# Shaping a minibinder against a DUF6898 protein

An exposed β-strand edge poses a double chemical problem: a binder must satisfy its backbone hydrogen bonds while accommodating the greasy and charged side chains around it. Here the edge belongs to a DUF6898 domain-containing protein from Rhodovibrionaceae.

Target sequence: MREGGVIIEFIPRGRFVKVSAMDVKTLTEVCIVGDAQQSEDELKRTAKQKLRYVLDRDRKPRGSGKGGIVV

Starting binder: GRVREIVIDPDISIVVEEPEGSPRKLVVTIRRNASASSIREARTQIRRELRGLSPDFIMHFIDRLERLAGEPGARIELELD

In silico complex, binder last:
């Protein structure tokens, strides 16, 4: 069984909805806030796009000064 | 594709969608403040439906669901590759 996938949560907050997306493999999680009147599919797509961006960023070494000289 | 619904009335519904050619999907909806017994039953059904996945992932999914127990109208979805 492959373990790839995403967990998406929708939590209403008045006029807004908090939407989170979590990668099941790495457990990396992102969150967006959307208008409660937006479609859930649209909100889900937005959250998943943010997750993909963060996963790509987190593959890069952090704290290393690749663009600067490390002395 | 198949769609199955498990209702833990009145608190929780669990929909399992297994379409051909698309990711398997589990949708859990909290319809009102979920009781401890409703949450326990949901855990049992979810463990059954997600059998074969890593235990760490299953525990995280269930932990997230339990945090939503007091959030009427909240939904949690799992989309599997």
């Amino acid at each position: 069984m492959r373990e790839g996938g995403v967990i998406i949560e929708f939590i209403p907050r008045g006029r807004f909805v908090k939407v989170s997306a979590m990668d099941v493999k790495t457990l990396t999680e992102v969150c967006i806030v959307g208008d409660a009147q937006q479609s859930e599919d649209e909100l889900k797509r937005t959250a998943k796009q943010k997750l993909r961006y963060v996963l790509d960023r987190d593959r890069k070494p952090r704290g290393s000064g690749k663009g600067g000289i490390v002395v | 594709g198949r769609v199955r619904e498990i209702v833990i009335d009145p608190d929780i519904s669990i929909v399992v969608e297994e379409p051909e050619g698309s990711p398997r999907k589990l949708v859990v909806t909290i319809r009102r403040n979920a009781s401890a017994s409703s949450i326990r039953e949901a855990r049992t059904q979810i463990r059954r439906e997600l059998r074969g996945l890593s235990p760490d992932f299953i525990m995280h999914f269930i932990d997230r669901l339990e945090r939503l127990a007091g959030e009427p109208g909240a939904r949690i979805e799992l989309e599997l590759d």

The 81-residue binder pairs its fourth strand with target V6, I8 and F10, and lays its second helix across target I7, E9 and I11. Each step makes replacements in the template, the best design so far. Residues are the binder's unless assigned to the target. All structures and outcomes come from computation, not measurement.

## Step 1

Problem: What does S54A+F61R+D81R do to the starting design?

Solution: Predicted affinity is far lower, and the template stays. The model cannot place this variant reliably. Previously, helix residue F61 rested on target I7 and terminal D81 bonded to target G4. Putting a charge against that isoleucine is one plausible cause.

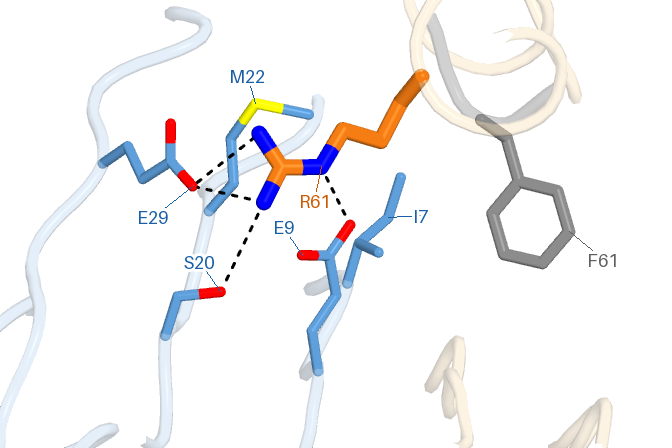
F61R, with the old side chain gray, the new one orange, and target I7, E9, S20, M22 and E29 blue. The close-ups each come from a single predicted structure, whose polar contacts are dashed; the text goes by what most predictions agree on, which may be fewer bonds.

## Step 2

Problem: How does S22E+L53V+E77V fare?

Solution: It is a better predicted binder and becomes the template. Strand position 77 gives up its salt bridge to target K44 but keeps its backbone bond to target I8. Around loop residue V53, the G52 and S54 backbones now bond to target R2, as does D81, while E22 makes no lasting contact. The added bonds may explain the gain, though no replacement is isolated.

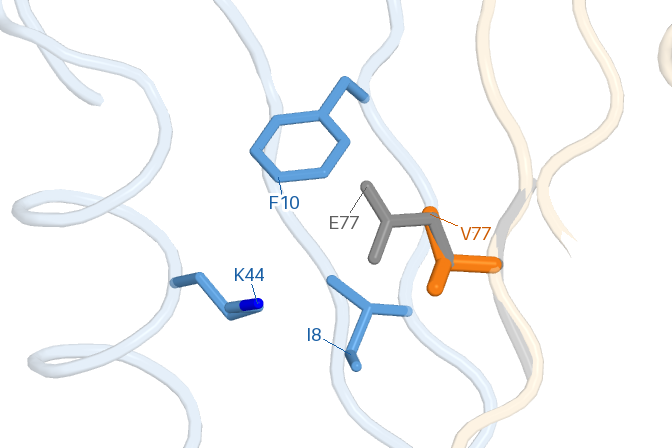
E77V beside target I8, F10 and K44.

## Step 3

Problem: What follows from F57I+E71I?

Solution: Predicted affinity is higher, and both replacements carry forward. Helix residue I57 still covers target E3 and V24, though no longer target K25. Loop position 71 trades a salt bridge with target R13 for contact with target I11 and P12, suggesting that nonpolar packing serves better than an ion pair here.

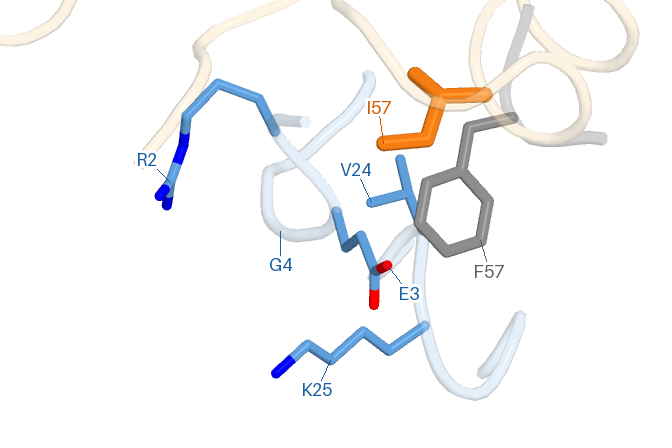
F57I near target E3, V24 and K25.

## Step 4

Problem: Does F61H+P72N change the prediction?

Solution: Binding is less likely, by the model, so the template stands. H61 only grazes target I7, and I76 loses its hold on target I7 and E9. Loop position 72 stays peripheral, so the more polar ring at 61 is the likelier culprit.

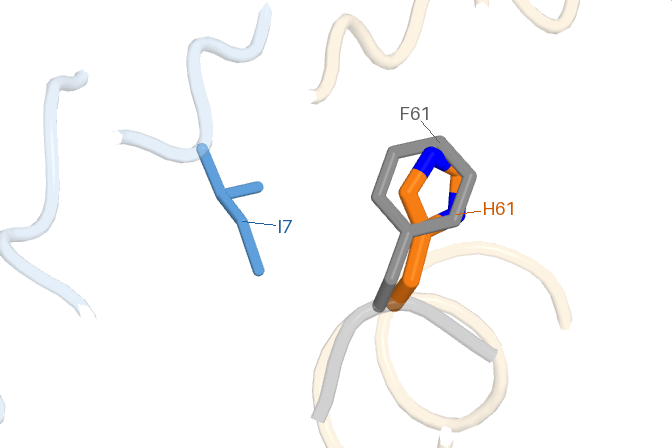
F61H beside target I7.

## Step 5

Problem: What comes of V53Q+A74W+R75H?

Solution: This is a far poorer predicted binder and is dropped. On the strand, W74 reaches target I11 as I71 loses it, and H75 reduces the salt bridge with target E40 to a hydrogen bond. Q53 remains marginal, and D81 releases target R2. The bulky tryptophan may displace useful packing.

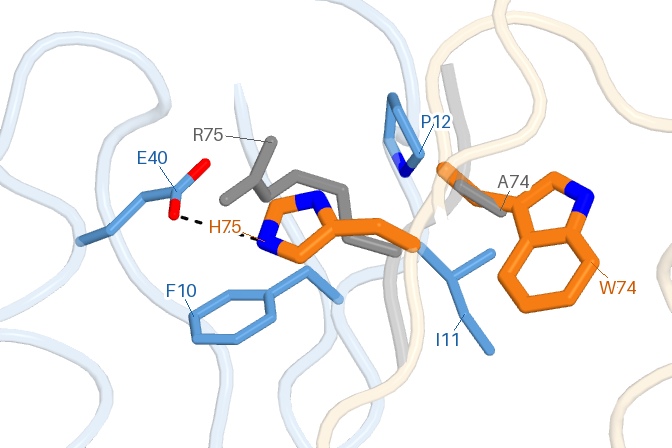
A74W+R75H with target F10, I11, P12 and E40.

## Step 6

Problem: How does F61L+A74M compare with the template?

Solution: Its predicted affinity is lower, and neither replacement is kept. L61 scarcely reaches target I7, which I76 also loses. M74 meets target I11, but L68 leaves it. Nonpolar character alone seems insufficient without the matching shape.

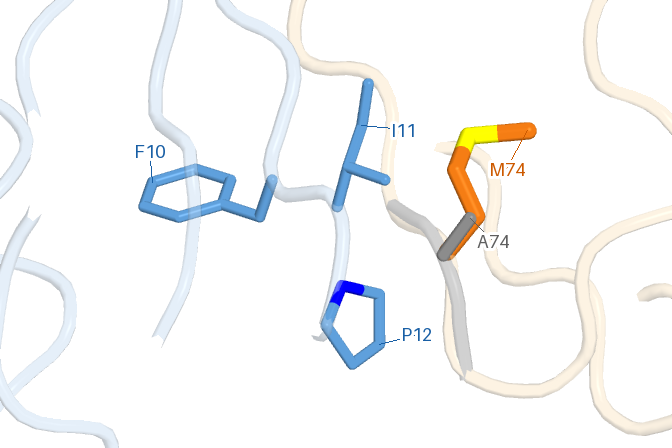
A74M near target F10, I11 and P12.

## Step 7

Problem: What is the effect of H60I+F61M?

Solution: Predicted affinity is about unchanged, and the template stays. Helix position 60 shifts from target L27 to target I7 and M22. M61 preserves contact with target I7, which L78 gains and I76 loses. Flexible methionine can apparently stand in for phenylalanine, at least beside I60.

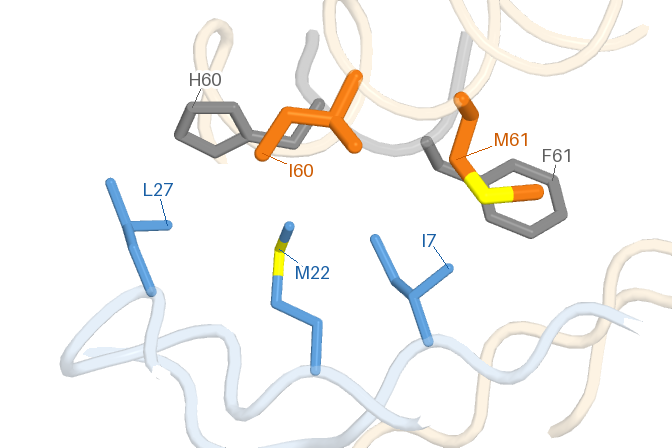
H60I+F61M with target I7, M22 and L27.

## Step 8

Problem: Where does I76N+D81Y lead?

Solution: To a poorer predicted binder, which is set aside. Polar N76 gives up the strand's packing against target I7 and E9. Y81 keeps the backbone bond to target G4 and adds contact with target G5, but forfeits the bond to target R2. Either loss could matter.

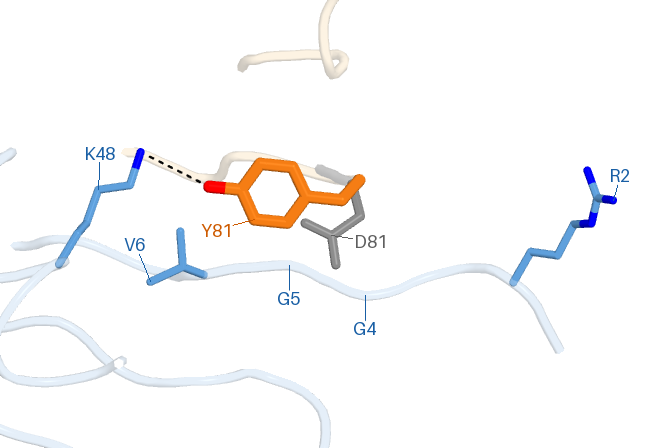
D81Y near target R2, G4 and G5.

## Step 9

Problem: What happens with P72A+R75E+L78E?

Solution: The model finds binding far less likely, and the template remains. No dependable complex emerges, so explanations are tentative. E75 would face target E40 with a like charge where arginine formed a salt bridge, and E78 would bring charge near nonpolar target V6, I7 and V24.

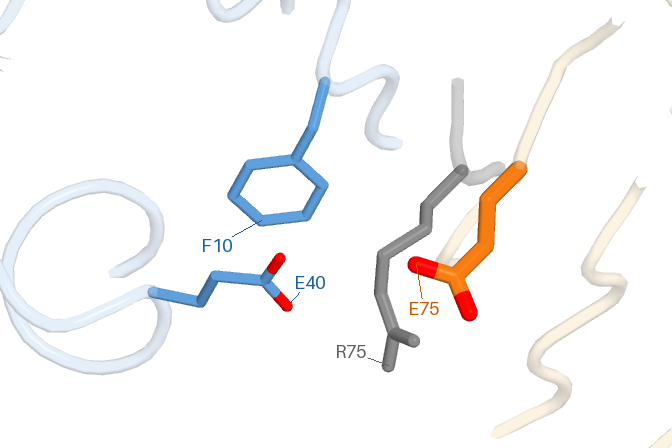
R75E laid onto the template's pose, with target F10 and E40.

## Step 10

Problem: How does the model judge G73W+V77F+E79I?

Solution: Predicted affinity is lower, so the variant is discarded. W73 gains target P12, and F77 spreads onto target F10 and E40. I79 keeps its backbone bond but cannot form glutamate's salt bridges with target K44 and K48. The extra packing probably fails to repay that loss.

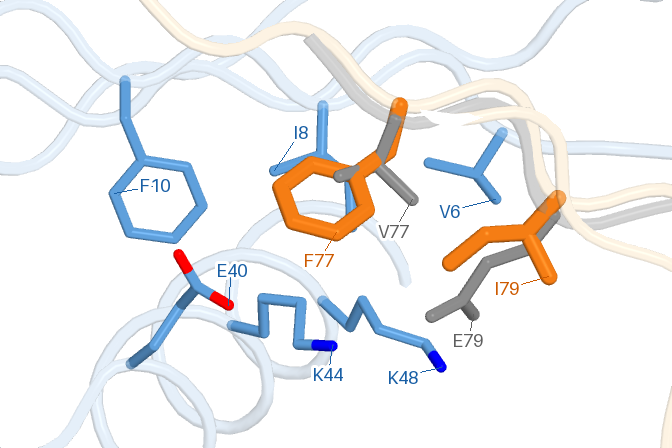
V77F+E79I with target I8, F10, E40, K44 and K48.

## Step 11

Problem: What does P23V+S54A+R75K bring?

Solution: A better predicted binder, and the new template. A54 and K75 preserve their predecessors' contacts, including the salt bridge from 75 to target E40. Loop residue V23 only brushes target R2, but E22 now forms a salt bridge with that arginine, and R24 lies against it despite their like charges. The gain may arise in this loop.

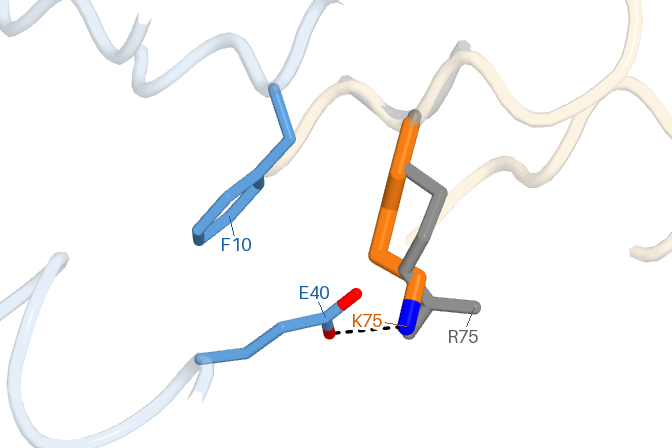
R75K beside target F10 and E40.

## Step 12

Problem: Does E17D+D56R+H60L shift the balance?

Solution: Predicted affinity holds about level, and the template is retained. Helix position 56, previously unengaged, bonds to the backbone of target E3 and V24. L60 extends from target L27 onto target I7, M22 and V24, while D17 stays uninvolved. The contacts do not explain the absence of a gain.

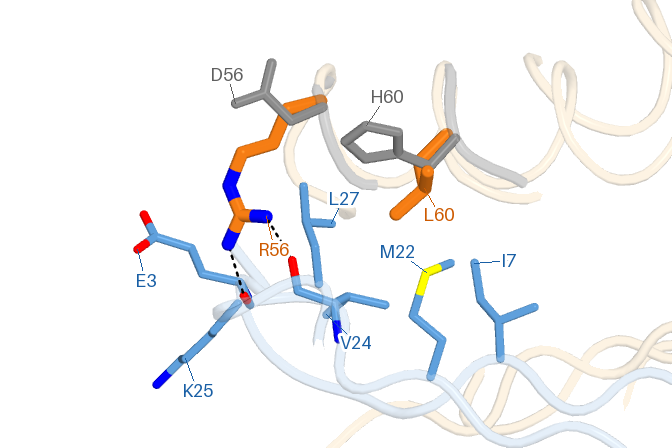
D56R+H60L with target E3, I7, M22, V24 and L27.

## Step 13

Problem: What about I39V+H60L+I76L?

Solution: Binding is about as likely, by the model, and nothing carries forward. L60 adds target M22, while L76 keeps target E9 but loses target I7. V39 sits outside the interface. These modest packing changes may cancel.

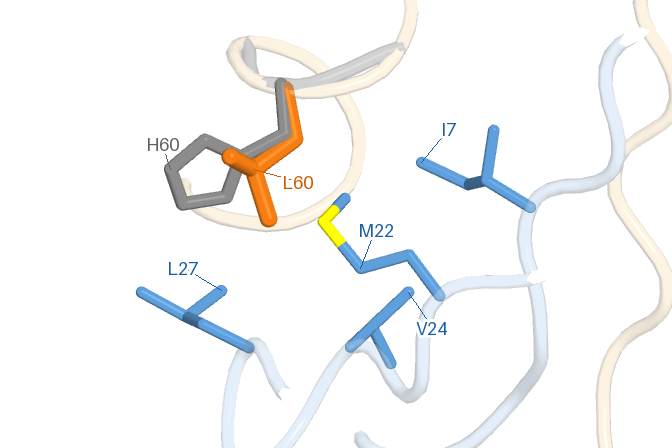
H60L among target I7, M22, V24 and L27.

## Step 14

Problem: How does G1S+D56R+I76L perform?

Solution: It is a comparable predicted binder, leaving the template in place. R56 again bonds to the target backbone, L76 again loses target I7, and S1 makes no lasting contact. Leucine appears tolerable at 76.

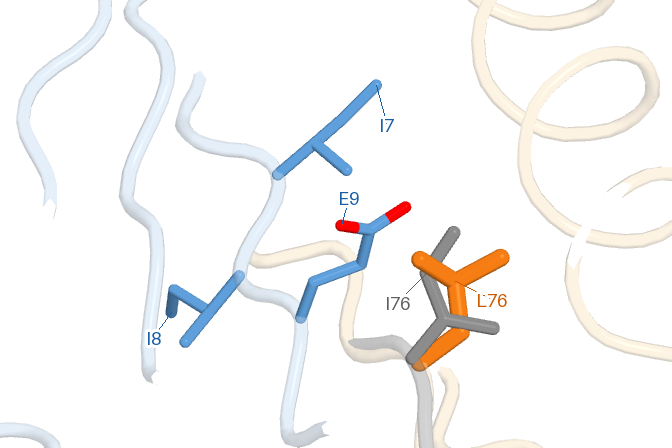
I76L beside target I7, I8 and E9.

## Step 15

Problem: What results from V53F+H60Q+V77I?

Solution: Predicted affinity is lower, and the template stays. Position 60 moves from target L27 to target M22, and I77 adds target F10. F53 merely skims target R2, which both E22 and R24 lose, and E22 now sits near like-charged target E3. A large ring at 53 may unsettle these loops.

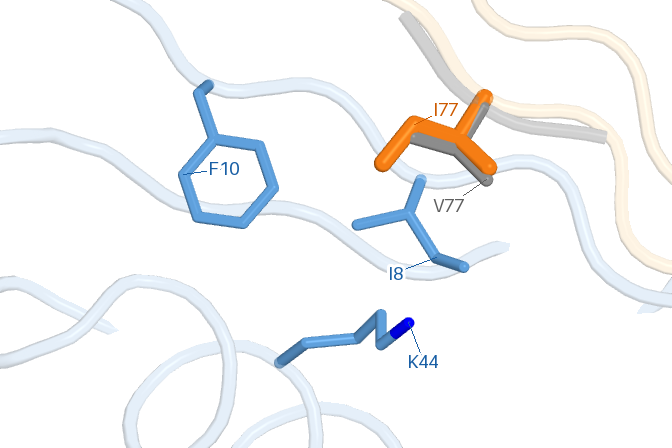
V77I with target I8, F10 and K44.

## Step 16

Problem: What does the model make of V3T+D56R?

Solution: Predicted affinity is essentially the same, so neither is adopted. T3, in the first strand, does not engage the target, while R56 again bonds to target E3 and V24. Those bonds seem to add little, perhaps because they replace bonds to water.

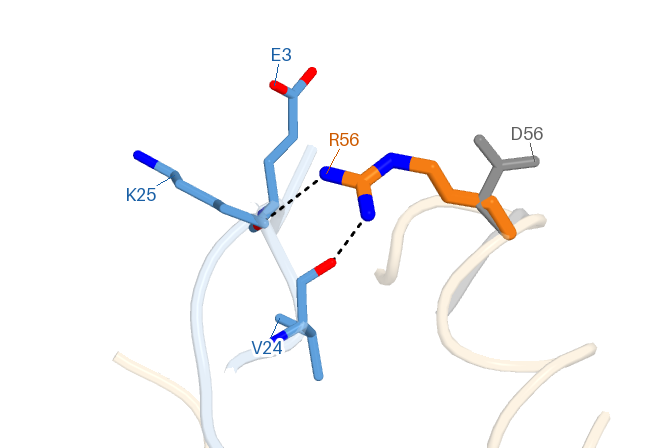
D56R near target E3, V24 and K25.

## Step 17

Problem: How does V53F+D81N turn out?

Solution: It is less likely to bind, by the model, and is not kept. F53 has no stable target contact. N81 still holds target G4, but positions 52, 54 and 81 all lose their hydrogen bonds to target R2. That loosening probably matters, though either replacement could cause it.

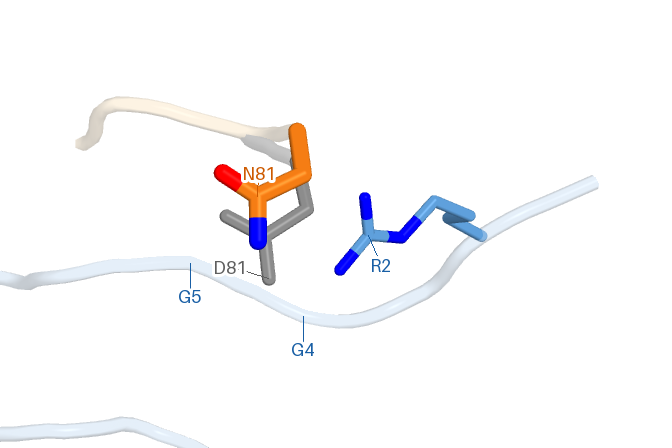
D81N beside target R2, G4 and G5.

## Step 18

Problem: What does K75N+V77M+L78I do?

Solution: Predicted affinity is similar, and the template stands. N75 exchanges the salt bridge with target E40 for a hydrogen bond, M77 adds target F10, and I78 settles against target I7. Either the bridge is dispensable or the new packing compensates.

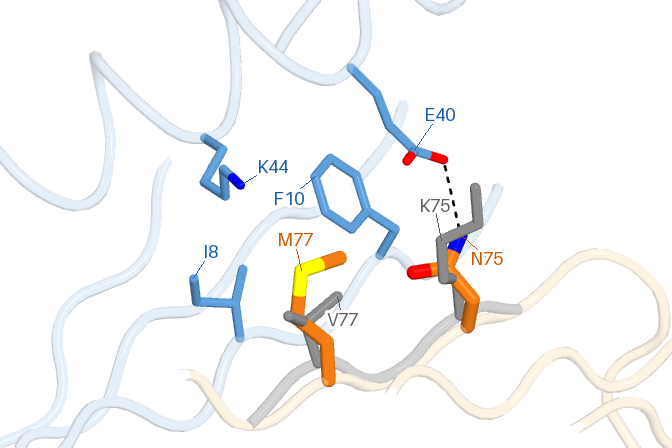
K75N+V77M with target I8, F10, E40 and K44.

## What this target wants

The best design is the template from step 11, a far better predicted binder than the start, with a confidently modelled interface. It carries S22E+P23V+L53V+S54A+F57I+E71I+R75K+E77V.

Final sequence: GRVREIVIDPDISIVVEEPEGEVRKLVVTIRRNASASSIREARTQIRRELRGVAPDIIMHFIDRLERLAGIPGAKIVLELD

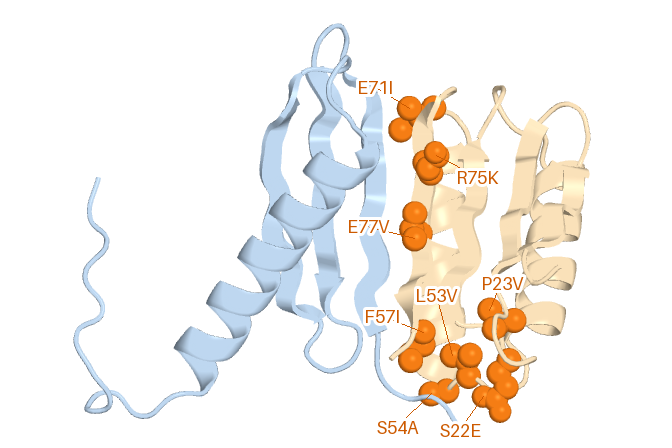
The final complex, with the target pale blue, the binder pale orange and side chains that differ from the start as orange spheres.

The predictions favor backbone pairing from binder positions 75, 77, 79 and 81 to target F10, I8, V6 and G4. Beside it, K75 complements target E40, although asparagine is tolerated in one combination, and E79 complements target K44 and K48.

They also favor well-fitted nonpolar side chains: I57 on target V24, F61 and I76 on target I7, L68 and I71 on target I11, and V77 on target I8. R64 pairs with target E9 and E29, while E22, D81 and the backbone at 52 and 54 hold target R2.

Because replacements come in groups, the cautions are inferences: avoid polar residues at 61 and 76, acids at 75 and 78, bulk at 53 and 74, and removal of the acids at 79 and 81. Extra contacts from 56 and 60 bring no evident predicted gain.